Nanobody variants against a bacterial toxin

The target was a bacterial toxin, or possibly one domain of it: MGSYRLTQAADEDFENIFDYGIDTFGLAQALKYQNNLKQKFADIATNPLLYPAVEHIRPGYRRCVYESHAIYYVFDDLGVLIVRILGQQDPGTAF

The starting nanobody, numbered sequentially along its chain, was: QVQLQESGGGLVQAGGSLRLSCTTSGRTSNIITVSWFRQAPGEEREFVGAIQASSGATDYADSVKGRFTISRDNAKNTFYLQMNSLKTEDTAVYYCAAPAYDGDDRDEPAVYWGQGTQVTVSS

A model of the two together, with the target as the first chain:
């Protein structure tokens, strides 16, 4: 059972990352990065305990780093919820 | 809505044992994880350990590994922190916290905190 979904905030994060990618690196690179992020979401959904817990940031959260972004998520028996996708800077302002 | 309440704190001699309880109420089926934290005066709140509500998987801070154990009852409304081989450094207010979904949409979970229970370890 390897399902995932994104919160409204994570959907916005994901879209903003794509838009930044287009503006900075062009469409081809932005699409590649977006597809790689989707693959990482699927990897998380397959093995949600594989990546470190970050209880000090927010109770119950885990963090998977991909390139310049950190994917914050929780999970239960219904699946993985991607909560935020943040640049690797200060997570405190995002929560 | 989820409510958390800690109990079981008190005064104990170094080397002794104490069991804390985190009693949950409200929409407890929406709880994702129950985590324990502690805070000594003048210090930042420190992670102690956590249990995944669905799988029962646990994780512990290095400072308490082998001495503390987290479990839950069969009714899934009470979580325990068993503290053995207590040291004076374990003196703190202990809190339980839980992310839980706020409603049926399963959007960003809210984090609920207990009020805290004092544990004092005397030498």
């Amino acid at each position: 059972m390897g399902s995932y979904r994104l919160t409204q905030a994570a959907d916005e994060d994901f879209e903003n990352i794509f838009d930044y990618g287009i503006d900075t690196f062009g469409l081809a690179q932005a699409l590649k990065y977006q597809n790689n992020l989707k693959q990482k979401f699927a990897d998380i959904a397959t093995n949600p305990l594989l990546y470190p817990a970050v209880e000090h940031i927010r109770p119950g959260y885990r963090r998977c780093v991909y390139e310049s972004h950190a994917i914050y998520y929780v999970f239960d028996d219904l699946g993985v919820l991607i909560v935020r996708i943040l640049g690797q800077q200060d997570p405190g302002t995002a929560f | 809505q989820v409510q958390l309440q800690e109990s079981g704190g008190g005064l104990v001699q170094a080397g002794g044992s104490l069991r804390l309880s985190c009693t949950t109420s409200g929409r407890t089926s929406n709880i994702i994880t129950v985590s324990w934290f502690r805070q000594a005066p003048g210090e930042e709140r420190e992670f102690v350990g956590a249990i995944q509500a669905s799988s029962g998987a646990t994780d512990y801070a290095d400072s308490v590994k082998g001495r503390f154990t987290i479990s839950r009852d069969n009714a899934k409304n009470t979580f325990y922190l068993q503290m053995n081989s207590l040291k004076t450094e374990d003196t703190a207010v202990y809190y339980c916290a839980a992310p839980a979904y706020d409603g049926d949409d399963r959007d960003e979970p809210a984090v609920y905190w207990g009020q805290g229970t004092q544990v004092t370890v005397s030498s």

All structures and outcomes described here were predicted by computation, and none was measured.

The first variant carried the binder mutations Ser35→Tyr/Glu108→Asp. Ser35 in CDR1 had hydrogen-bonded to target Glu55, and Glu108 in CDR3 had rested against target Val83. The predicted effect was much weaker binding. No reliable binding position emerged, perhaps because a tyrosine ring could not fit where the small serine had been.

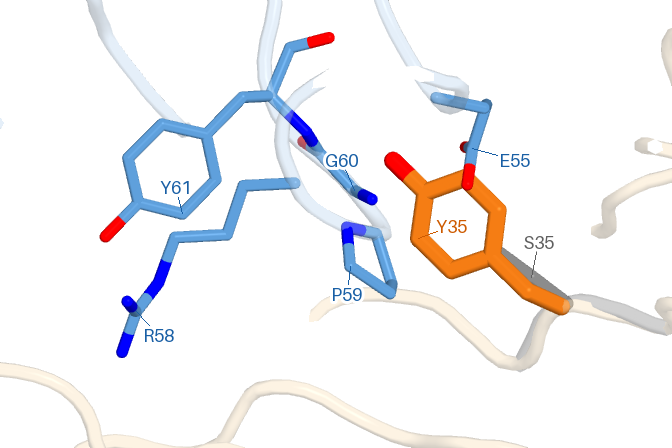
Ser35→Tyr overlaid on the parent's pose near target Glu55 and Pro59, with the old side chain gray, the new one orange and target residues blue. Only one of the repeated predictions is pictured each time, with dashes for its possible hydrogen bonds; the description keeps to bonds found in a majority of the models.

Arg106→Gln/Val111→Ala changed CDR3. Arg106 had paired with target Asp76, touched target Leu78 and hydrogen-bonded through its backbone to the like-charged target Arg5. Val111 had lain against target Arg58 and Pro59. On this prediction, the pair would make binding far weaker. The binder could not be placed with confidence, and losing either the salt bridge or the valine's nonpolar contact may have contributed.

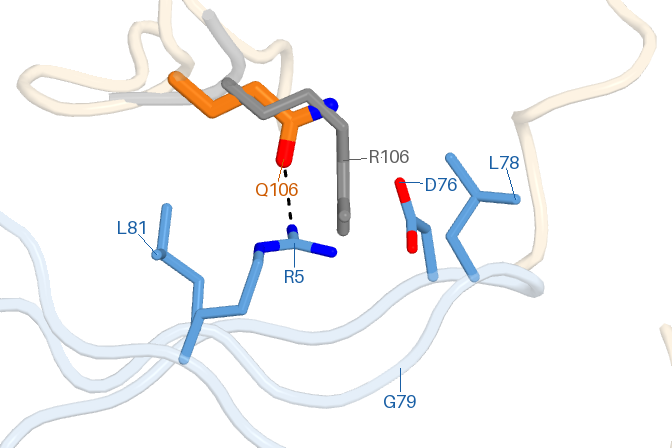
Arg106→Gln beside target Arg5, Asp76 and Leu78.

Asn30→Ser/Tyr101→Arg replaced a CDR1 asparagine with no lasting contact and a CDR3 tyrosine that touched target Leu81. When evaluated, the mutations helped predicted binding, and this variant became the parent sequence. Ser30 stayed unengaged, while Arg101 formed a salt bridge with target Asp76 and a hydrogen bond to the backbone of target Gly79. Binder Asp105 also paired with target Arg5, although binder Asp107 lost contacts. A positive charge plausibly suited the toxin's acidic loop.

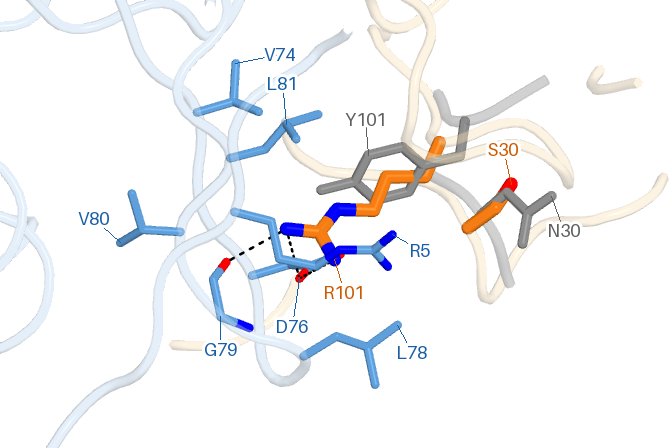
Tyr101→Arg and Asn30→Ser, with target Asp76, Gly79 and Leu81.

Arg106→Gly/Glu108→Asp came next. In the new parent, Arg106 shared a backbone-to-backbone hydrogen bond with target Gln8, and Glu108 met target Arg58 through a salt bridge, Tyr61 through a hydrogen bond and Val83 through packing. The expected effect was binding neither stronger nor weaker, so the parent was kept. Gly106 preserved the backbone bond, which needs no side chain. Asp108 retained only target Val83, suggesting that the glutamate's polar contacts were dispensable.

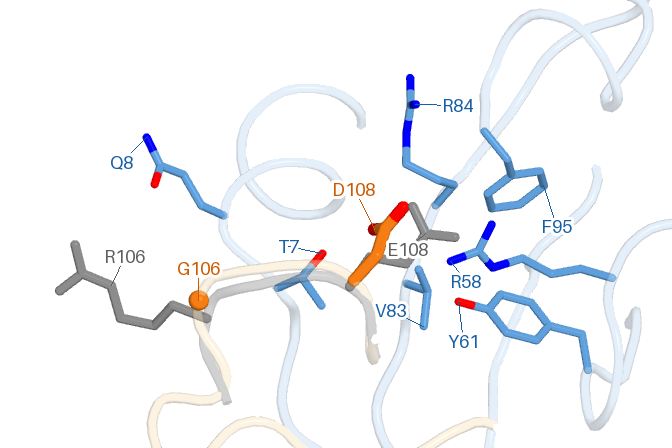
Glu108→Asp and Arg106→Gly near target Gln8, Arg58, Tyr61 and Val83.

Ser35→Lys/Pro99→Tyr altered the serine bonded to target Glu55 and a CDR3 proline lying against target Pro59 and Gly60. By this prediction, binding would be much weaker. No dependable complex was found. Although lysine could in principle pair with the glutamate, one or both new side chains were probably too large.

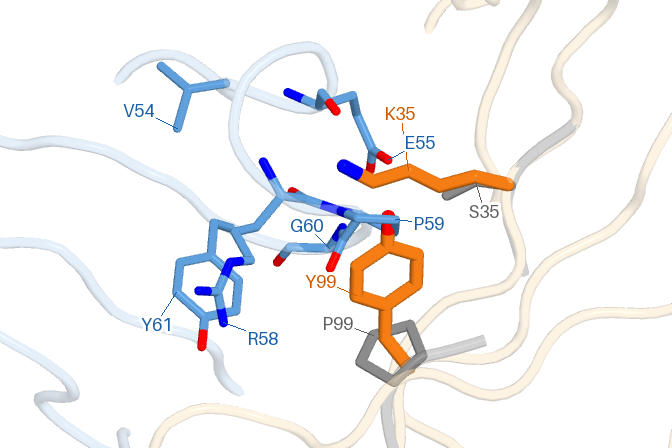
Ser35→Lys and Pro99→Tyr overlaid on the parent's pose near target Glu55, Pro59 and Gly60.

Glu108→Trp/Pro109→Met replaced the glutamate that reached target Arg58, Tyr61 and Val83 and a proline seated on target Leu81 and Val83. In the evaluation, these mutations badly hurt predicted binding. The binder's position became uncertain, possibly because of the added bulk or because CDR3 lost the stiffness that proline provides.

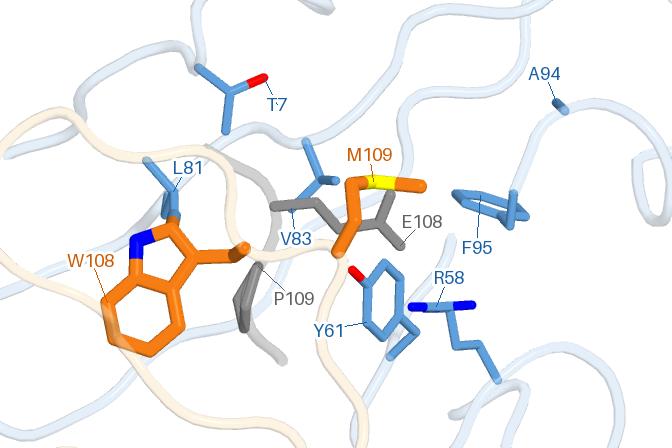
Glu108→Trp and Pro109→Met near target Arg58, Tyr61, Leu81 and Val83.

Thr33→Ala/Ser35→Thr changed CDR1, where Thr33 had touched target Gly60 and Ser35 had bonded to target Glu55. The likely effect, as computed, was weaker binding. Ala33 only grazed its partner, while Thr35 kept the hydrogen bond and pressed against the glutamate. Lost packing at position 33 or crowding by the extra methyl at 35 may have outweighed new bonds from binder Arg106 to target Leu6 and Asp11.

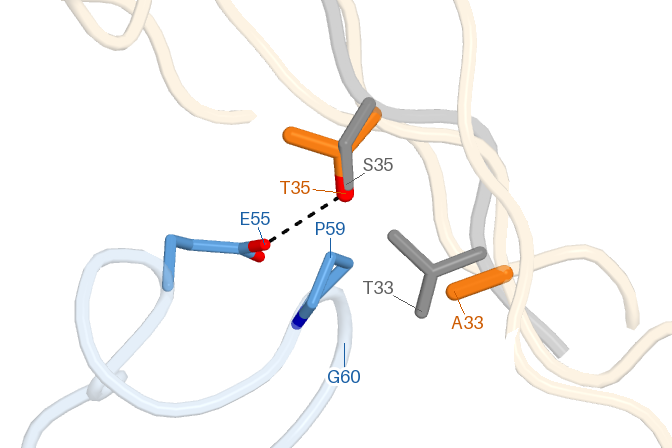
Ser35→Thr and Thr33→Ala beside target Glu55, Pro59 and Gly60.

Pro109→Gly/Val111→Asp exchanged the proline on target Leu81 and Val83 and the valine on target Pro59. On this prediction, the variant would bind far more weakly. The binder shifted, with both new residues engaging target Lys40 and Asp111 also meeting target Leu50 and Tyr51, close to the like-charged Asp43. Contacts with target Arg5, Gln8 and Val83 disappeared. Trading nonpolar packing for flexibility and charge probably unseated CDR3.

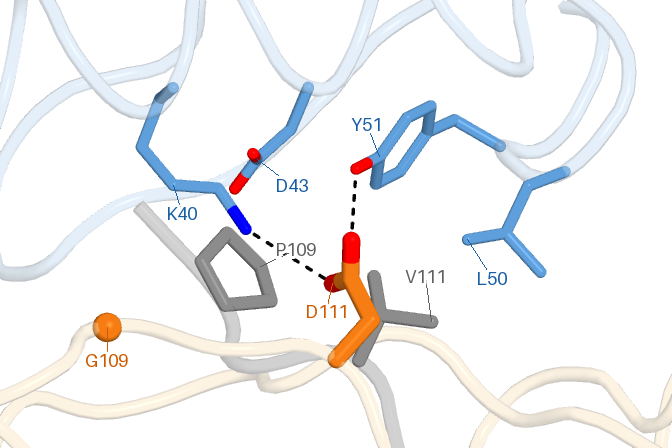
Val111→Asp and Pro109→Gly, with the parent overlaid on the variant's pose, near target Lys40, Asp43, Leu50 and Tyr51.

Pro99→Leu/Asp105→Tyr replaced the proline against target Pro59 and Gly60 and the aspartate paired with target Arg5. On evaluation, the pair helped predicted binding and was carried into the parent sequence. Leu99 spanned target Gly60, Tyr61 and Val74, while Tyr105 lay against target Arg5 without a salt bridge. Binder Gln52 regained a hydrogen bond to the backbone of target Phe75. Leucine's nonpolar reach may have contributed, though neither mutation was tried alone.

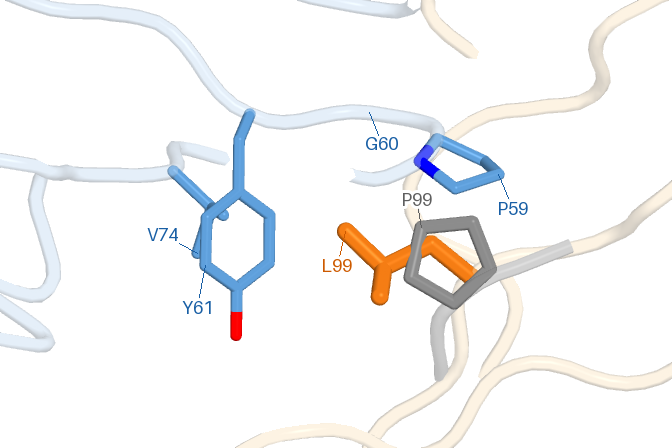
Pro99→Leu among target Pro59, Gly60, Tyr61 and Val74.

Leu99→Tyr/Asp107→Ile changed that leucine and an aspartate that only brushed target Thr7 and Leu81. The expected effect was much weaker binding. No trustworthy placement resulted, as with the earlier variant containing Tyr99, which suggested that the site had too little room for an aromatic ring.

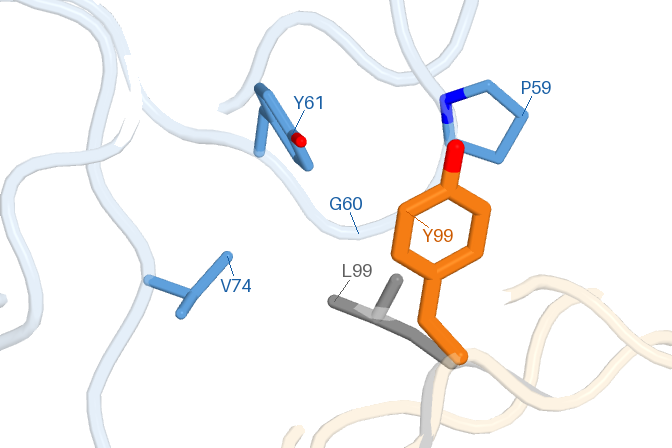
Leu99→Tyr among target Pro59, Gly60, Tyr61 and Val74.

Tyr105→Asp/Ala110→Pro reverted the tyrosine on target Arg5 and replaced an alanine that scarcely reached target Arg58. On this prediction, the mutations would make binding stronger, and the variant became the parent sequence. Asp105 restored the salt bridge and touched target Leu81, while Pro110 remained as peripheral as the alanine. In CDR2, binder Ala50 met target Glu55, and binder Asp59 touched target Ala53 and paired with Arg62. The recovered charge pair, a stiffer loop or both could explain the gain.

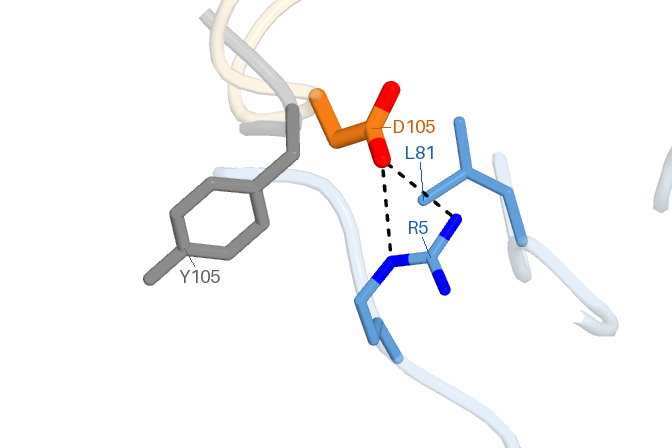
Tyr105→Asp beside target Arg5 and Leu81.

Asp105→Asn/Val111→Glu altered the aspartate at target Arg5 and Leu81 and the valine on target Arg58 and Pro59. When evaluated, the pair hurt predicted binding. Asn105 kept only the leucine contact, Glu111 made just a glancing contact with target Arg58, and binder Ser35 lost its hydrogen bond. Removing both a salt bridge and nonpolar packing was the probable cost.

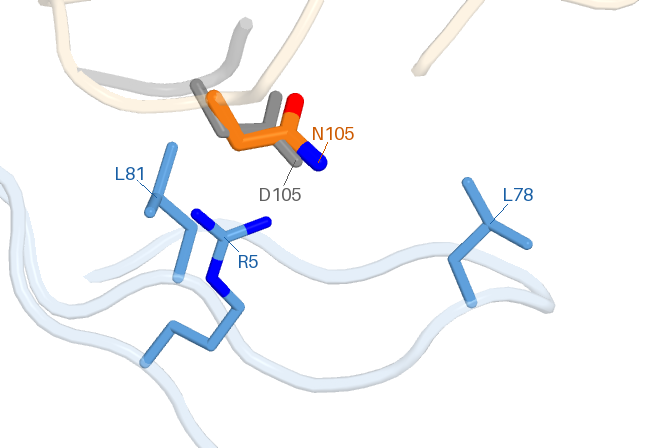
Asp105→Asn beside target Arg5, Leu78 and Leu81.

Ser35→Asn/Arg106→Thr replaced the serine bonded to target Glu55 and an arginine that now bonded to the backbones of target Leu6 and Gln8 and paired with Asp11. The computed effect was far weaker binding. Asn35 kept its hydrogen bond and touched target Pro59, Thr106 held only the backbone bond to target Gln8, and binder Asp59 lost its partners. Since Gly106 had been tolerated, crowding at 35 seemed plausible, although the arginine may have mattered more in this parent.

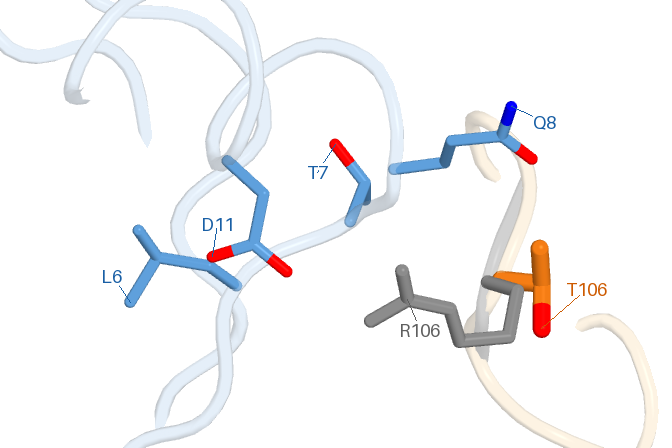
Arg106→Thr beside target Leu6, Gln8 and Asp11.

Ser54→Gly/Leu99→Thr changed a CDR2 serine against target Asp76 and Asp77 and the leucine across target Gly60, Tyr61 and Val74. By this prediction, binding would be about the same, and the parent stayed. Gly54 barely reached target Asp77. Thr99 touched target Gly60 and hydrogen-bonded to the backbone of target Pro59, which may have offset its reduced packing.

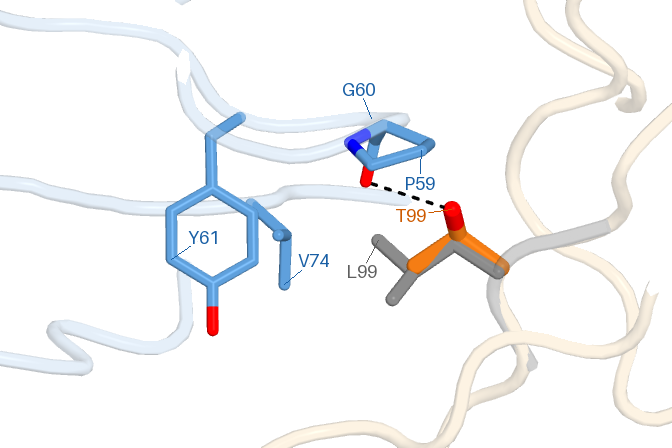
Leu99→Thr among target Pro59, Gly60, Tyr61 and Val74.

Ile32→Val/Ser54→Gly shortened a CDR1 isoleucine on target Val74 along with the same serine. The mutations neither clearly helped nor hurt predicted binding and were not retained. Val32 touched target Asp76 instead, Gly54 again made little contact, and binder Gln52 and Asp59 lost their polar bonds. The contacts did not explain why these losses cost so little.

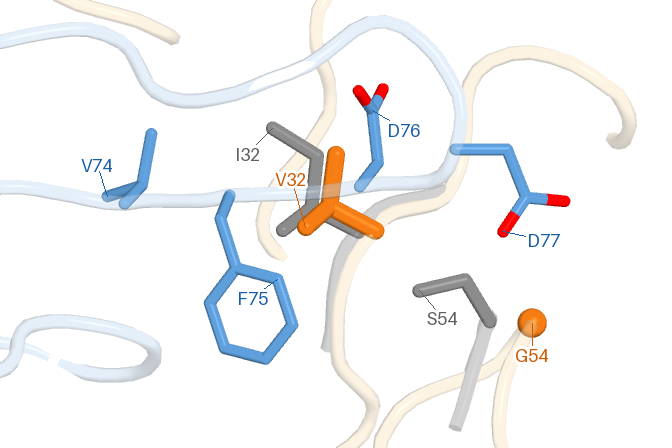
Ile32→Val and Ser54→Gly near target Val74, Phe75, Asp76 and Asp77.

Asp105→Ser/Glu108→Gly removed the acidic side chain at target Arg5 and Leu81 and the one resting on target Val83. The expected effect was weaker binding. Ser105 had no persistent partner, and Gly108 only skimmed target Thr7 and Val83. The missing salt bridge and thinner packing were likely reasons.

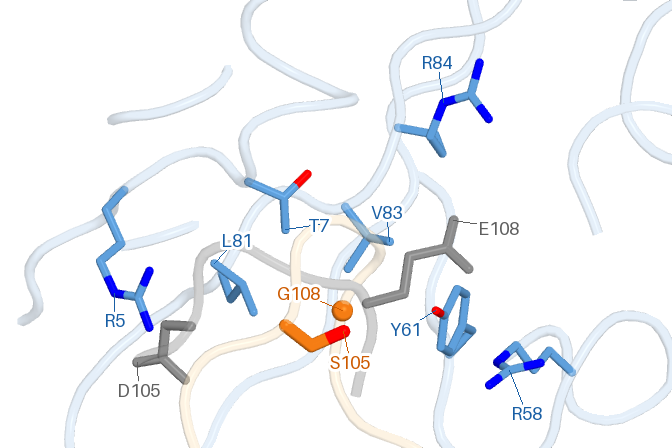
Glu108→Gly and Asp105→Ser near target Arg5, Thr7, Leu81 and Val83.

The best design overall carried Asn30→Ser/Pro99→Leu/Tyr101→Arg/Ala110→Pro. It had a confidently modelled interface and was predicted to bind far better than the starting nanobody. Its sequence was: QVQLQESGGGLVQAGGSLRLSCTTSGRTSSIITVSWFRQAPGEEREFVGAIQASSGATDYADSVKGRFTISRDNAKNTFYLQMNSLKTEDTAVYYCAALARDGDDRDEPPVYWGQGTQVTVSS

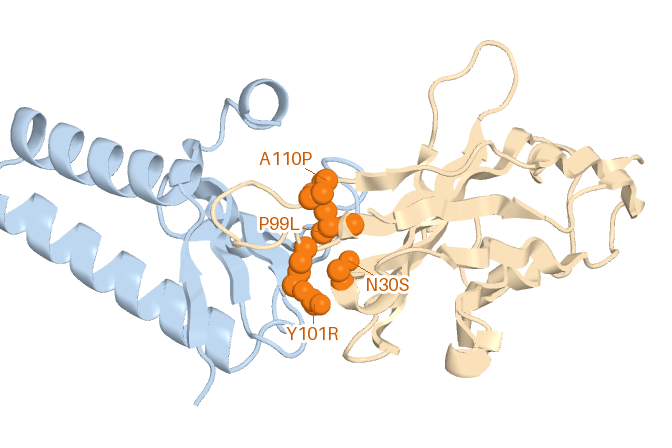
The whole final complex, with the target pale blue, the binder pale orange and side chains that differ from the start as orange spheres.

Taken together, the predictions favored nonpolar packing flanked by complementary charges, though paired mutations left each residue's role an inference. Binder Leu99 covered target Gly60, Tyr61 and Val74, binder Pro109 sat on target Leu81, and binder Phe37, Val111 and Trp113 gathered around target Pro59. The favored charges were binder Arg101, Asp105, Arg106 and Asp59, facing target Asp76, Arg5, Asp11 and Arg62 respectively. In CDR1, the preference was for threonine at 33 and a small hydrogen-bonding serine at 35, opposite target Glu55.

The predictions tolerated binder Val32, Gly54 and Thr99 and, in an earlier parent, Gly106 with Asp108. They disfavored variants with anything larger than serine at 35, tyrosine at 99, tryptophan or glycine at 108, a replacement for Pro109, or alanine or an acidic residue at 111.